The target is a GntR family transcriptional regulator from Kocuria.

Target sequence: MTPRQDGRPIFMVLADQIADDILQGNYPVDSAVPSTNELAAFYRINPATAGKALGRLVDQGVVERRRGIGTFVAADGPDILRAQRREAFHEDFIQPAVAEARRLGLTLDDMVALIRKVSP

Starting binder sequence: SALEAFREAQEEFDELIEDIEQYPPGEEPYEILSKAGKLHEDVYDDLDDPEMLAEYAEQWLELARQFREYLARKAAEQ

Backbone model:
Amino acid sequence: MTPRQDGRPIFMVLADQIADDILQGNYPVDSAVPSTNELAAFYRINPATAGKALGRLVDQGVVERRRGIGTFVAADGPDILRAQRREAFHEDFIQPAVAEARRLGLTLDDMVALIRKVSP
Amino acid sequence: SALEAFREAQEEFDELIEDIEQYPPGEEPYEILSKAGKLHEDVYDDLDDPEMLAEYAEQWLELARQFREYLARKAAEQ
Repeated sequence: MTPRQDGRPIFMVLADQIADDILQGNYPVDSAVPSTNELAAFYRINPATAGKALGRLVDQGVVERRRGIGTFVAADGPDILRAQRREAFHEDFIQPAVAEARRLGLTLDDMVALIRKVSP
Repeated sequence: SALEAFREAQEEFDELIEDIEQYPPGEEPYEILSKAGKLHEDVYDDLDDPEMLAEYAEQWLELARQFREYLARKAAEQ
């Protein structure tokens, strides 16, 4: 879906989509990510907004600048992303699931059973 | 400090264009926005260089001035 659907600033949603591509292996460690203007053209968004998205990933240490060449996936970029996603997992997934379970009258045992159904 | 001046100038521009999601190529302000996008990338090469940070701050202030002039012209055309 489009980057705008969750109410967050566009540059944050775009940064998360690039991060997803990194975790999926679409941008391997040490490979170049698209430039600001390439991202703007691809997503049809304001180039300044695309620049903020790349800047966020640099600030997080996920990607790094190589002077005069471009922006590349950092060696520890995927590990940084996984750690950040694990820290956010409770807030982004567990809290909403528990809230909905309470509304539906599901017990803790019910929830554990459901989790086991989908676990690998 | 040069870092503070740079961050204030960058924030000034970012706030000015915060709600603008799209600007197609070929329209008047696109070049300003494209330069801002490139500037967002380039500053990370020089975050520990006070002279470059001062130059980047000047570039941000100039882009903000240009975009405000564009907005004033558009408002006058209404």

All structures and changes in binding described here come from computation, and none has been measured.

## Step 1: S34->M + D45->Q

The starting design serves as the first template, the best design so far to which mutations are applied. In its second helix, S34 hydrogen-bonds to target N37, while D45 forms a salt bridge with target R65 and contacts target R67. With S34->M + D45->Q, predicted affinity falls, and the template is unchanged. The variant cannot be placed reliably on the target. Loss of either polar pairing could be responsible.

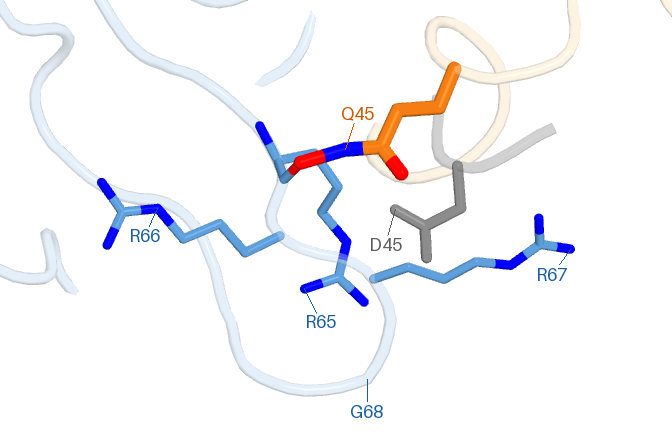
D45->Q near target R65 and R67, with the old side chain gray, the new one orange and target residues blue. The close-ups each come from a single predicted structure, whose polar contacts are dashed; the description keeps to bonds found in a majority of the models.

## Step 2: E41->D + D46->W

Binder E41, in helix 2, reaches target T36, L54 and R65, and D46 in the following loop pairs with target R67. E41->D + D46->W is predicted to be damaging and is discarded. No dependable pose emerges. The shorter acid may lack the necessary reach, and tryptophan cannot form a salt bridge, but the effects cannot be separated.

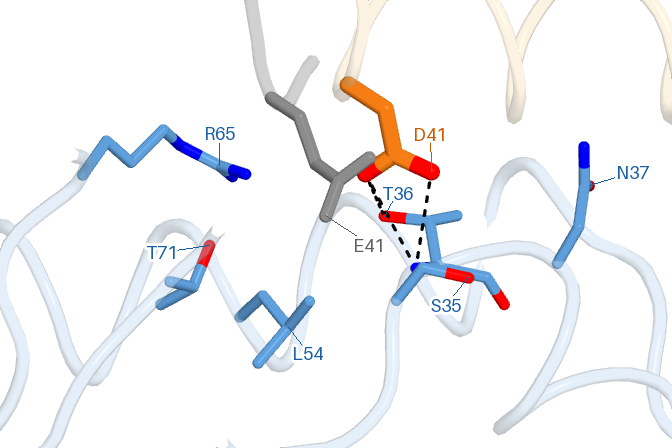
E41->D among target T36, L54, R65 and T71.

## Step 3: E21->G

E21->G removes a side chain from the loop between the binder's first two helices. The glutamate lies against target I10, forms a salt bridge with target R4 and shares a backbone hydrogen bond with target N46. Predicted affinity stays about level, so the template stands. The glycine only grazes N46, and binder I20 loses its backbone bond to that residue. These losses leave the neutral outcome unexplained.

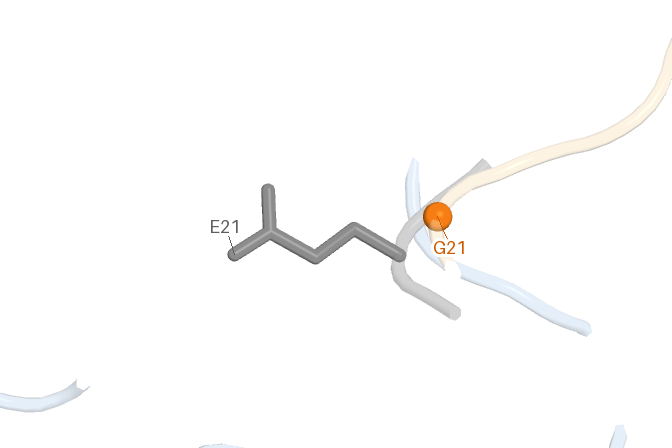
E21->G, with the old binder laid onto the new pose and no target residue near enough to draw.

## Step 4: Q22->Y + E31->P

Binder Q22, in the same loop, rests against target R44 and hydrogen-bonds to its backbone, whereas E31 in helix 2 has no lasting target contact. Q22->Y + E31->P is predicted to boost binding and becomes the template. The tyrosine lies across target R44 and I45, and the proline still makes no consistent contact. The ring plausibly covers more nonpolar surface, although proline could contribute by restraining the backbone early in the helix.

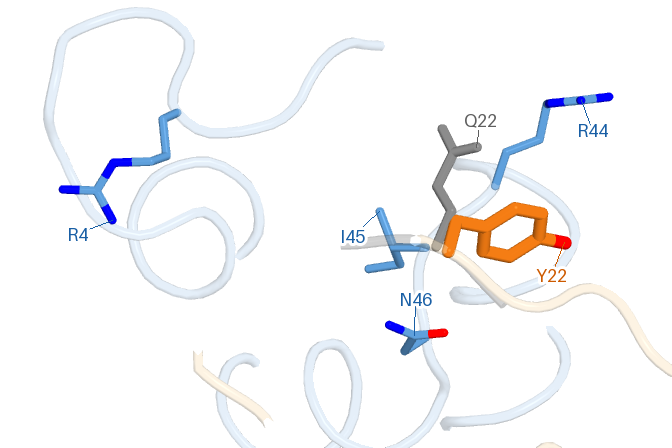
Q22->Y beside target R44, I45 and N46.

## Step 5: Y22->D + L33->Q

Y22->D + L33->Q replaces the binder tyrosine on target R44 and I45, together with a helix 2 leucine that sits against target N46, P47 and A48. The modelled interaction gets weaker, and neither mutation is kept. The aspartate makes only marginal contact, and the glutamine loses the leucine's packing and backbone hydrogen bond with A48. Both probably bring too much polarity to a patch that is partly nonpolar.

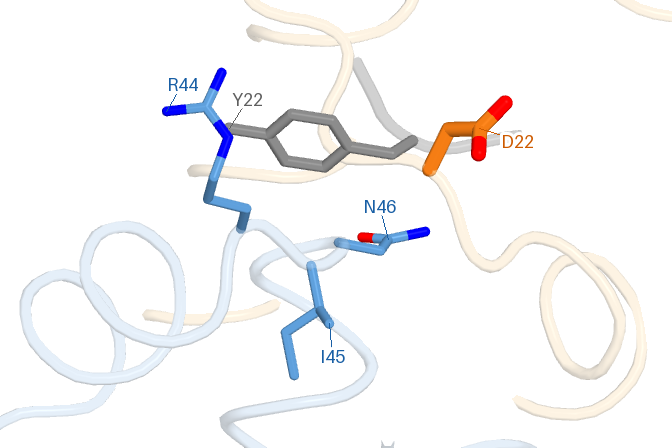
Y22->D with target R44, I45 and N46.

## Step 6: S34->N

S34->N exchanges the small helix 2 hydroxyl that bonds to target N37 for an amide. This variant is predicted to bind more weakly, so serine remains. Asparagine can form hydrogen bonds in principle, yet here it merely brushes target N37 and P47, while binder E41 shifts its packing from target T36 to R65. The site appears to depend on the size and geometry of the polar group.

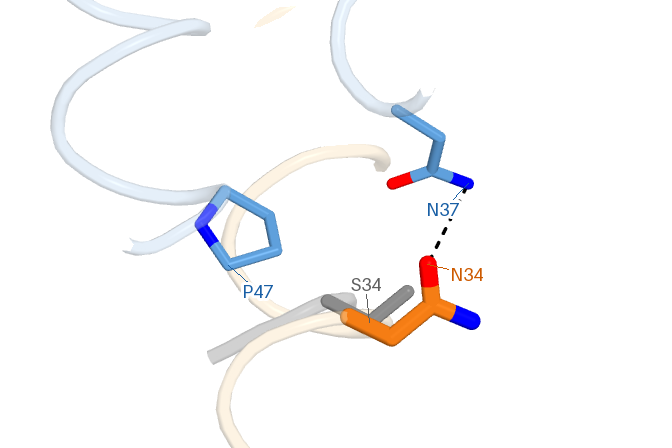
S34->N facing target N37 and P47.

## Step 7: Y30->W + E41->H

Along binder helix 2, Y30 leans on target P47, and E41 contacts target T36, L54 and R65. Y30->W + E41->H is predicted to diminish binding and is set aside. Tryptophan preserves the proline contact. Histidine lies against L54 and R65 and hydrogen-bonds to target T71, but leaves T36. Removing a negative charge near arginine is a plausible cost, though the larger ring at position 30 may also matter.

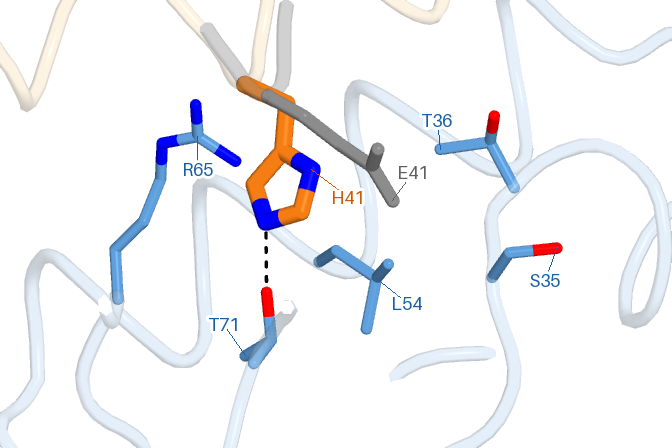
E41->H surrounded by target T36, L54, R65 and T71.

## Step 8: Y22->E + G37->A

Binder Y22 covers target R44 and I45, and G37 in helix 2 lightly touches target T36, P47, A48 and G51. Predicted affinity falls sharply with Y22->E + G37->A, and the template is retained. The variant has no trustworthy bound arrangement. An added methyl group may obstruct the close approach of the helix, but the simultaneous loss of the aromatic ring prevents a firm attribution.

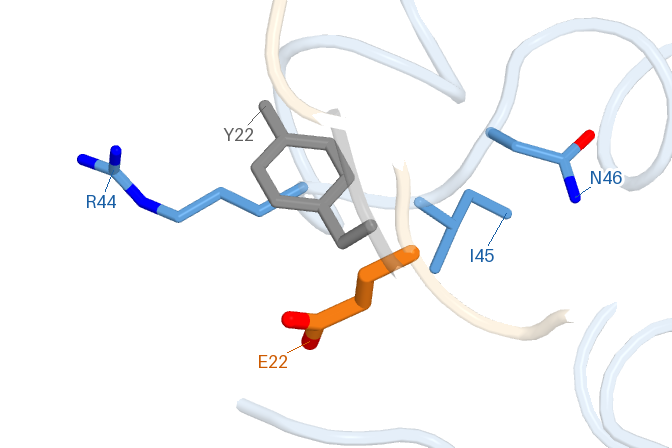
Y22->E next to target R44, I45 and N46.

## Step 9: E21->G

E21->G is now applied to the template carrying Y22 and P31, in which the loop glutamate only skims target N46. Predicted affinity rises substantially, and the variant becomes the template. The glycine backbone hydrogen-bonds to N46, and binder I20 settles against the same residue. Binder E18 gains a salt bridge with target R4, and binder E41 a hydrogen bond to target T71.

Glycine's conformational freedom probably lets the loop fit more closely. Unlike in step 3, the glutamate has no salt bridge to give up, which may explain why the same mutation fares differently.

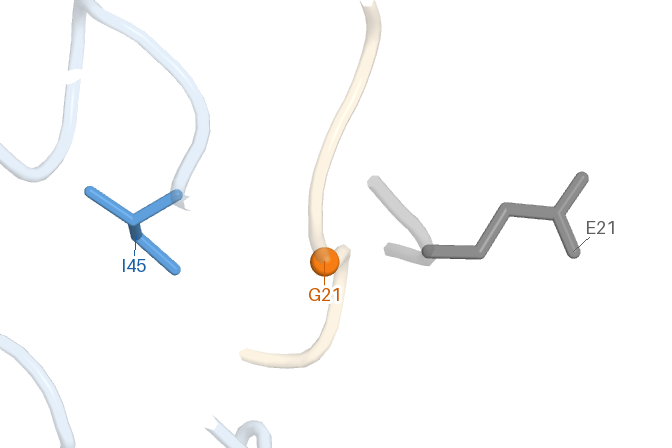
E21->G close to target I45.

## Step 10: D14->E + H40->Y

D14 in binder helix 1 forms a salt bridge with target K52, and H40 in helix 2 abuts target G51 and K52. D14->E + H40->Y is predicted to be severely damaging and is dropped. The salt bridge survives and the tyrosine additionally reaches target A48, but binder I20 and G21 lose contacts with target N46, and binder Y30 loses a hydrogen bond to target N37. The larger side chains may displace the binder enough to disturb these other sites.

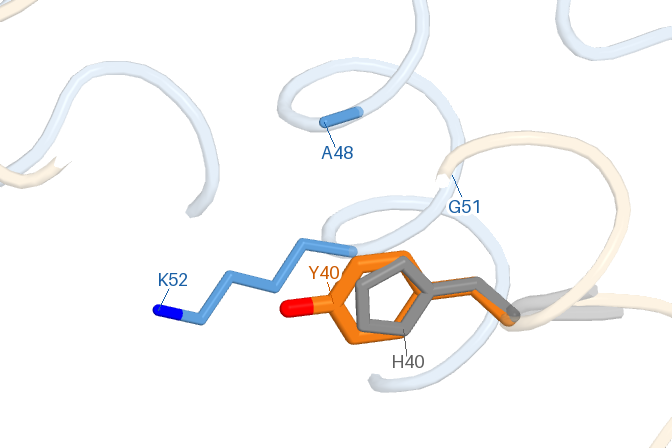
H40->Y against target A48, G51 and K52.

## Step 11: Y22->R

Y22->R alters only the loop residue lying on target R44 and I45. The modelled interaction becomes much weaker, and tyrosine stays. Arginine retains contact with I45 but not R44, while the loop loses its salt bridge to target R4 and part of its hold on target N46. Charge repulsion may contribute, but since the variants with acids here also fare poorly, a preference for an uncharged ring is the broader inference.

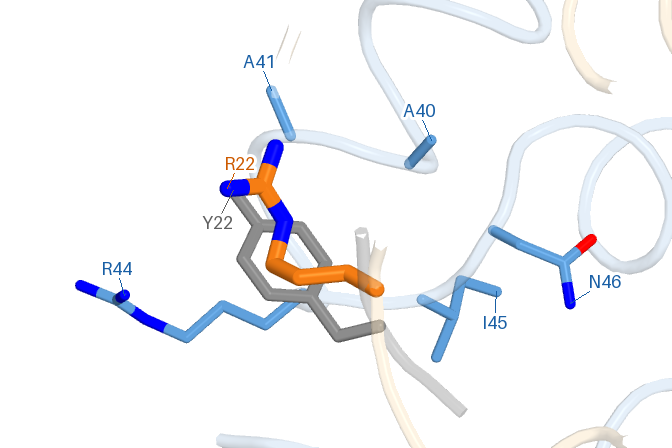
Y22->R with target A40, A41, R44, I45 and N46.

## Step 12: D45->T

At the end of binder helix 2, D45 pairs with target R65 and lies against target R67. D45->T lowers predicted affinity and is not carried forward. Threonine hydrogen-bonds to R67 but cannot replace the salt bridge, and the distant loop loses bonds to target R4 and N46. New contacts, including one from binder Y56 to R67, apparently fail to compensate, suggesting that these arginines favor an acid here.

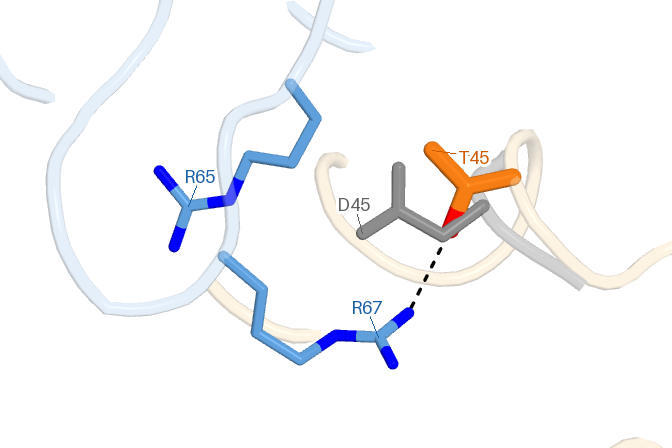
D45->T near target R65 and R67, with the old binder laid onto the new pose.

## Step 13: I20->V + S34->A

I20->V + S34->A shortens both the loop isoleucine that touches target N46 and the helix 2 serine bonded to target N37. Weaker binding is predicted, leaving the template in place. Valine bonds to N46 through its backbone, but binder G21 loses its bond to the N46 backbone. Alanine rests on target P47 without bonding to N37. The missing hydroxyl is a likely cost, though this pair alone cannot establish that.

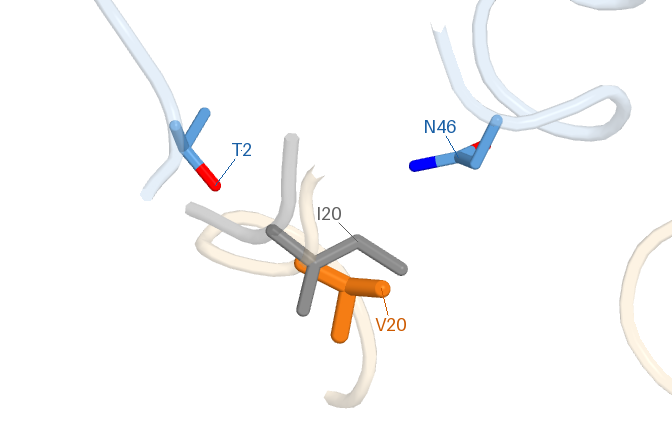
I20->V beside target T2 and N46.

## Step 14: S34->A

S34->A now removes the hydroxyl directed at target N37 while leaving binder I20 intact. Predicted affinity again falls, and serine is kept. Alanine has only faint contact with target N37 and P47, and the loop rearranges, with binder G21 losing its bonds to target N46. Together with the asparagine result, this suggests that position 34 needs both small size and a well-placed hydroxyl.

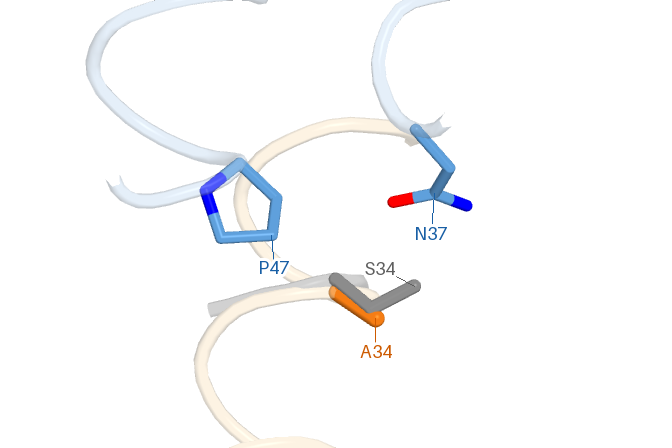
S34->A opposite target N37 and P47.

## Step 15: E18->A + Y23->V

Within the binder loop, E18 forms a salt bridge with target R4, while Y23 has no persistent partner on the target. The E18->A + Y23->V variant is predicted to bind more tightly and takes over as the template. Alanine touches target T2, valine meets target N46, and binder I20 gains a backbone hydrogen bond to N46. A better fit around N46 may outweigh the lost salt bridge.

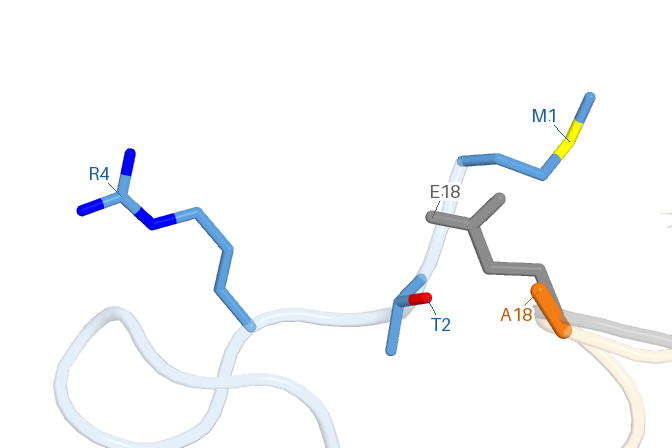
E18->A near target M1, T2 and R4.

## Step 16: L33->Q + E41->Q

In binder helix 2, L33 contacts target N46 and A48. E41 lies against target T36 and L54, with a salt bridge to target R65 and a hydrogen bond to target T71. L33->Q + E41->Q is predicted to diminish binding greatly and is rejected. Binder Q33 keeps a backbone bond to A48 but shifts its packing toward target P47. Binder Q41 bonds to the backbone of target G51, forfeiting the salt bridge and the T71 bond, and the loop loosens from N46. Lost charge and lost hydrophobic packing may both contribute.

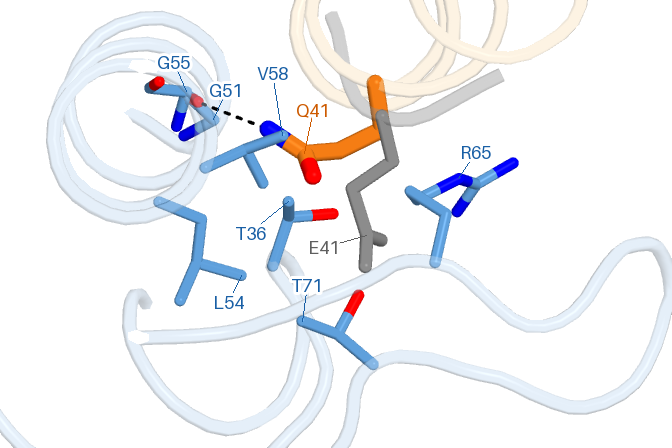
E41->Q among target T36, G51, L54, R65 and T71.

## Step 17: G21->S + D42->Q

The binder loop bonds to target N46 through the G21 backbone, and D42 in helix 2 pairs with target R65. G21->S + D42->Q is predicted to be tolerated, without a gain that would change the template. Serine preserves the backbone bonds, whereas glutamine scarcely reaches R65. Unless opposing effects cancel, position 21 accepts another small residue and the D42 charge is dispensable, perhaps because binder E41 and D45 already engage that arginine.

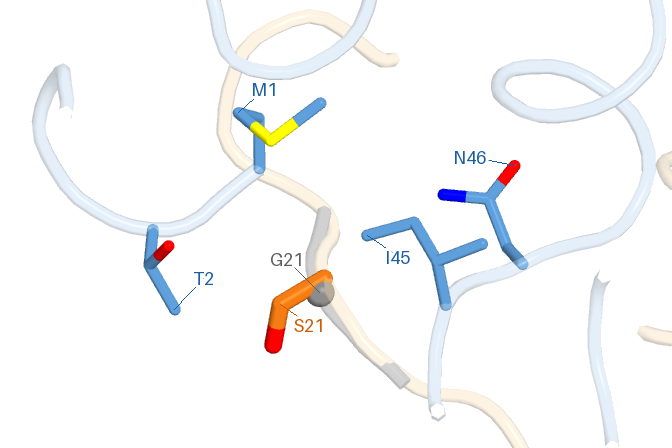
G21->S with target M1, T2, I45 and N46.

## Step 18: A36->Q

A36->Q enlarges a helix 2 residue that sits against target A48. Predicted affinity drops steeply, and alanine is retained. No convincing complex is obtained, so new contacts cannot be described. The simplest inference is that a long polar side chain does not fit where the helix passes so near the target.

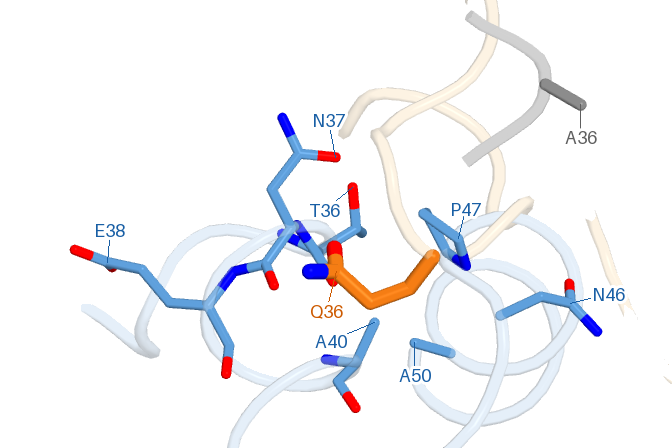
A36->Q near target T36, N37, N46 and P47, with the variant laid onto the earlier design's pose.

## Step 19: A18->E

A18->E returns glutamate to the loop position where alanine touches target T2. The modelled interaction is about as strong as before, and the template keeps alanine. The salt bridge to target R4 reappears without evident benefit, possibly because water competes for these charges. This reversal points to Y23->V as the main source of the gain in step 15.

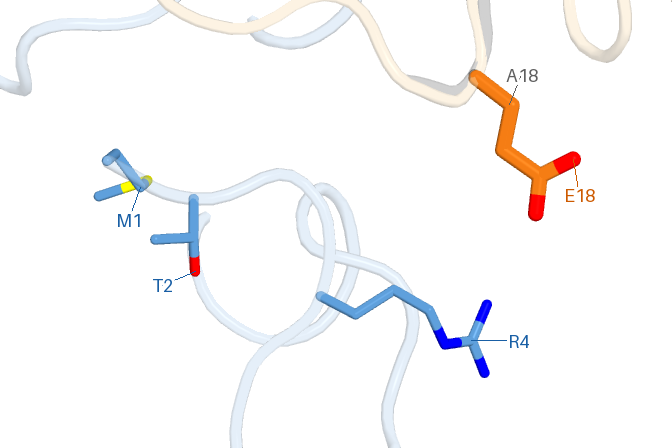
A18->E alongside target M1, T2 and R4.

## The final design and the target's preferences

The best design is the template established in step 15. It carries E18->A + E21->G + Q22->Y + Y23->V + E31->P, has a confidently modelled interface and is predicted to bind far more tightly than the starting binder.

Final binder sequence: SALEAFREAQEEFDELIADIGYVPPGEEPYPILSKAGKLHEDVYDDLDDPEMLAEYAEQWLELARQFREYLARKAAEQ

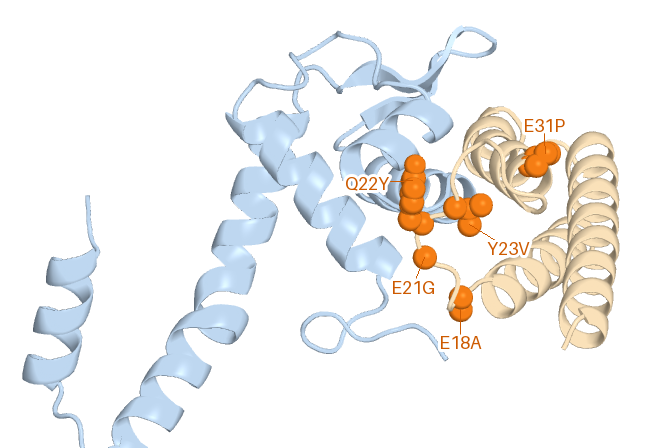
The final complex, with the target pale blue, the binder pale orange and side chains that differ from the start as orange spheres.

The predictions favor a binder loop that fits closely along target R44, I45 and N46. In the binder, this means a small residue at 21 whose backbone can bond to N46, tyrosine at 22 and valine at 23, with I20 alongside. Charged residues at 22 are best avoided, most clearly arginine, while position 18 accepts either alanine or glutamate.

Binder helix 2 carries most of the remaining interface. Single mutations support serine at 34 for target N37, a small alanine at 36 against target A48, and aspartate at 45 for target R65 and R67. Paired mutations suggest, less firmly, keeping the binder's hydrophobic L33, minimal G37 and acidic E41, and avoiding added bulk at D14 and H40. Binder Y44 contacts target G55, V58 and D59, but its alternatives are untested. Overall, the predictions favor small side chains where the proteins approach closely and acids at 41 and 45, and they disfavor mutations that gain a local contact while loosening the loop from target N46.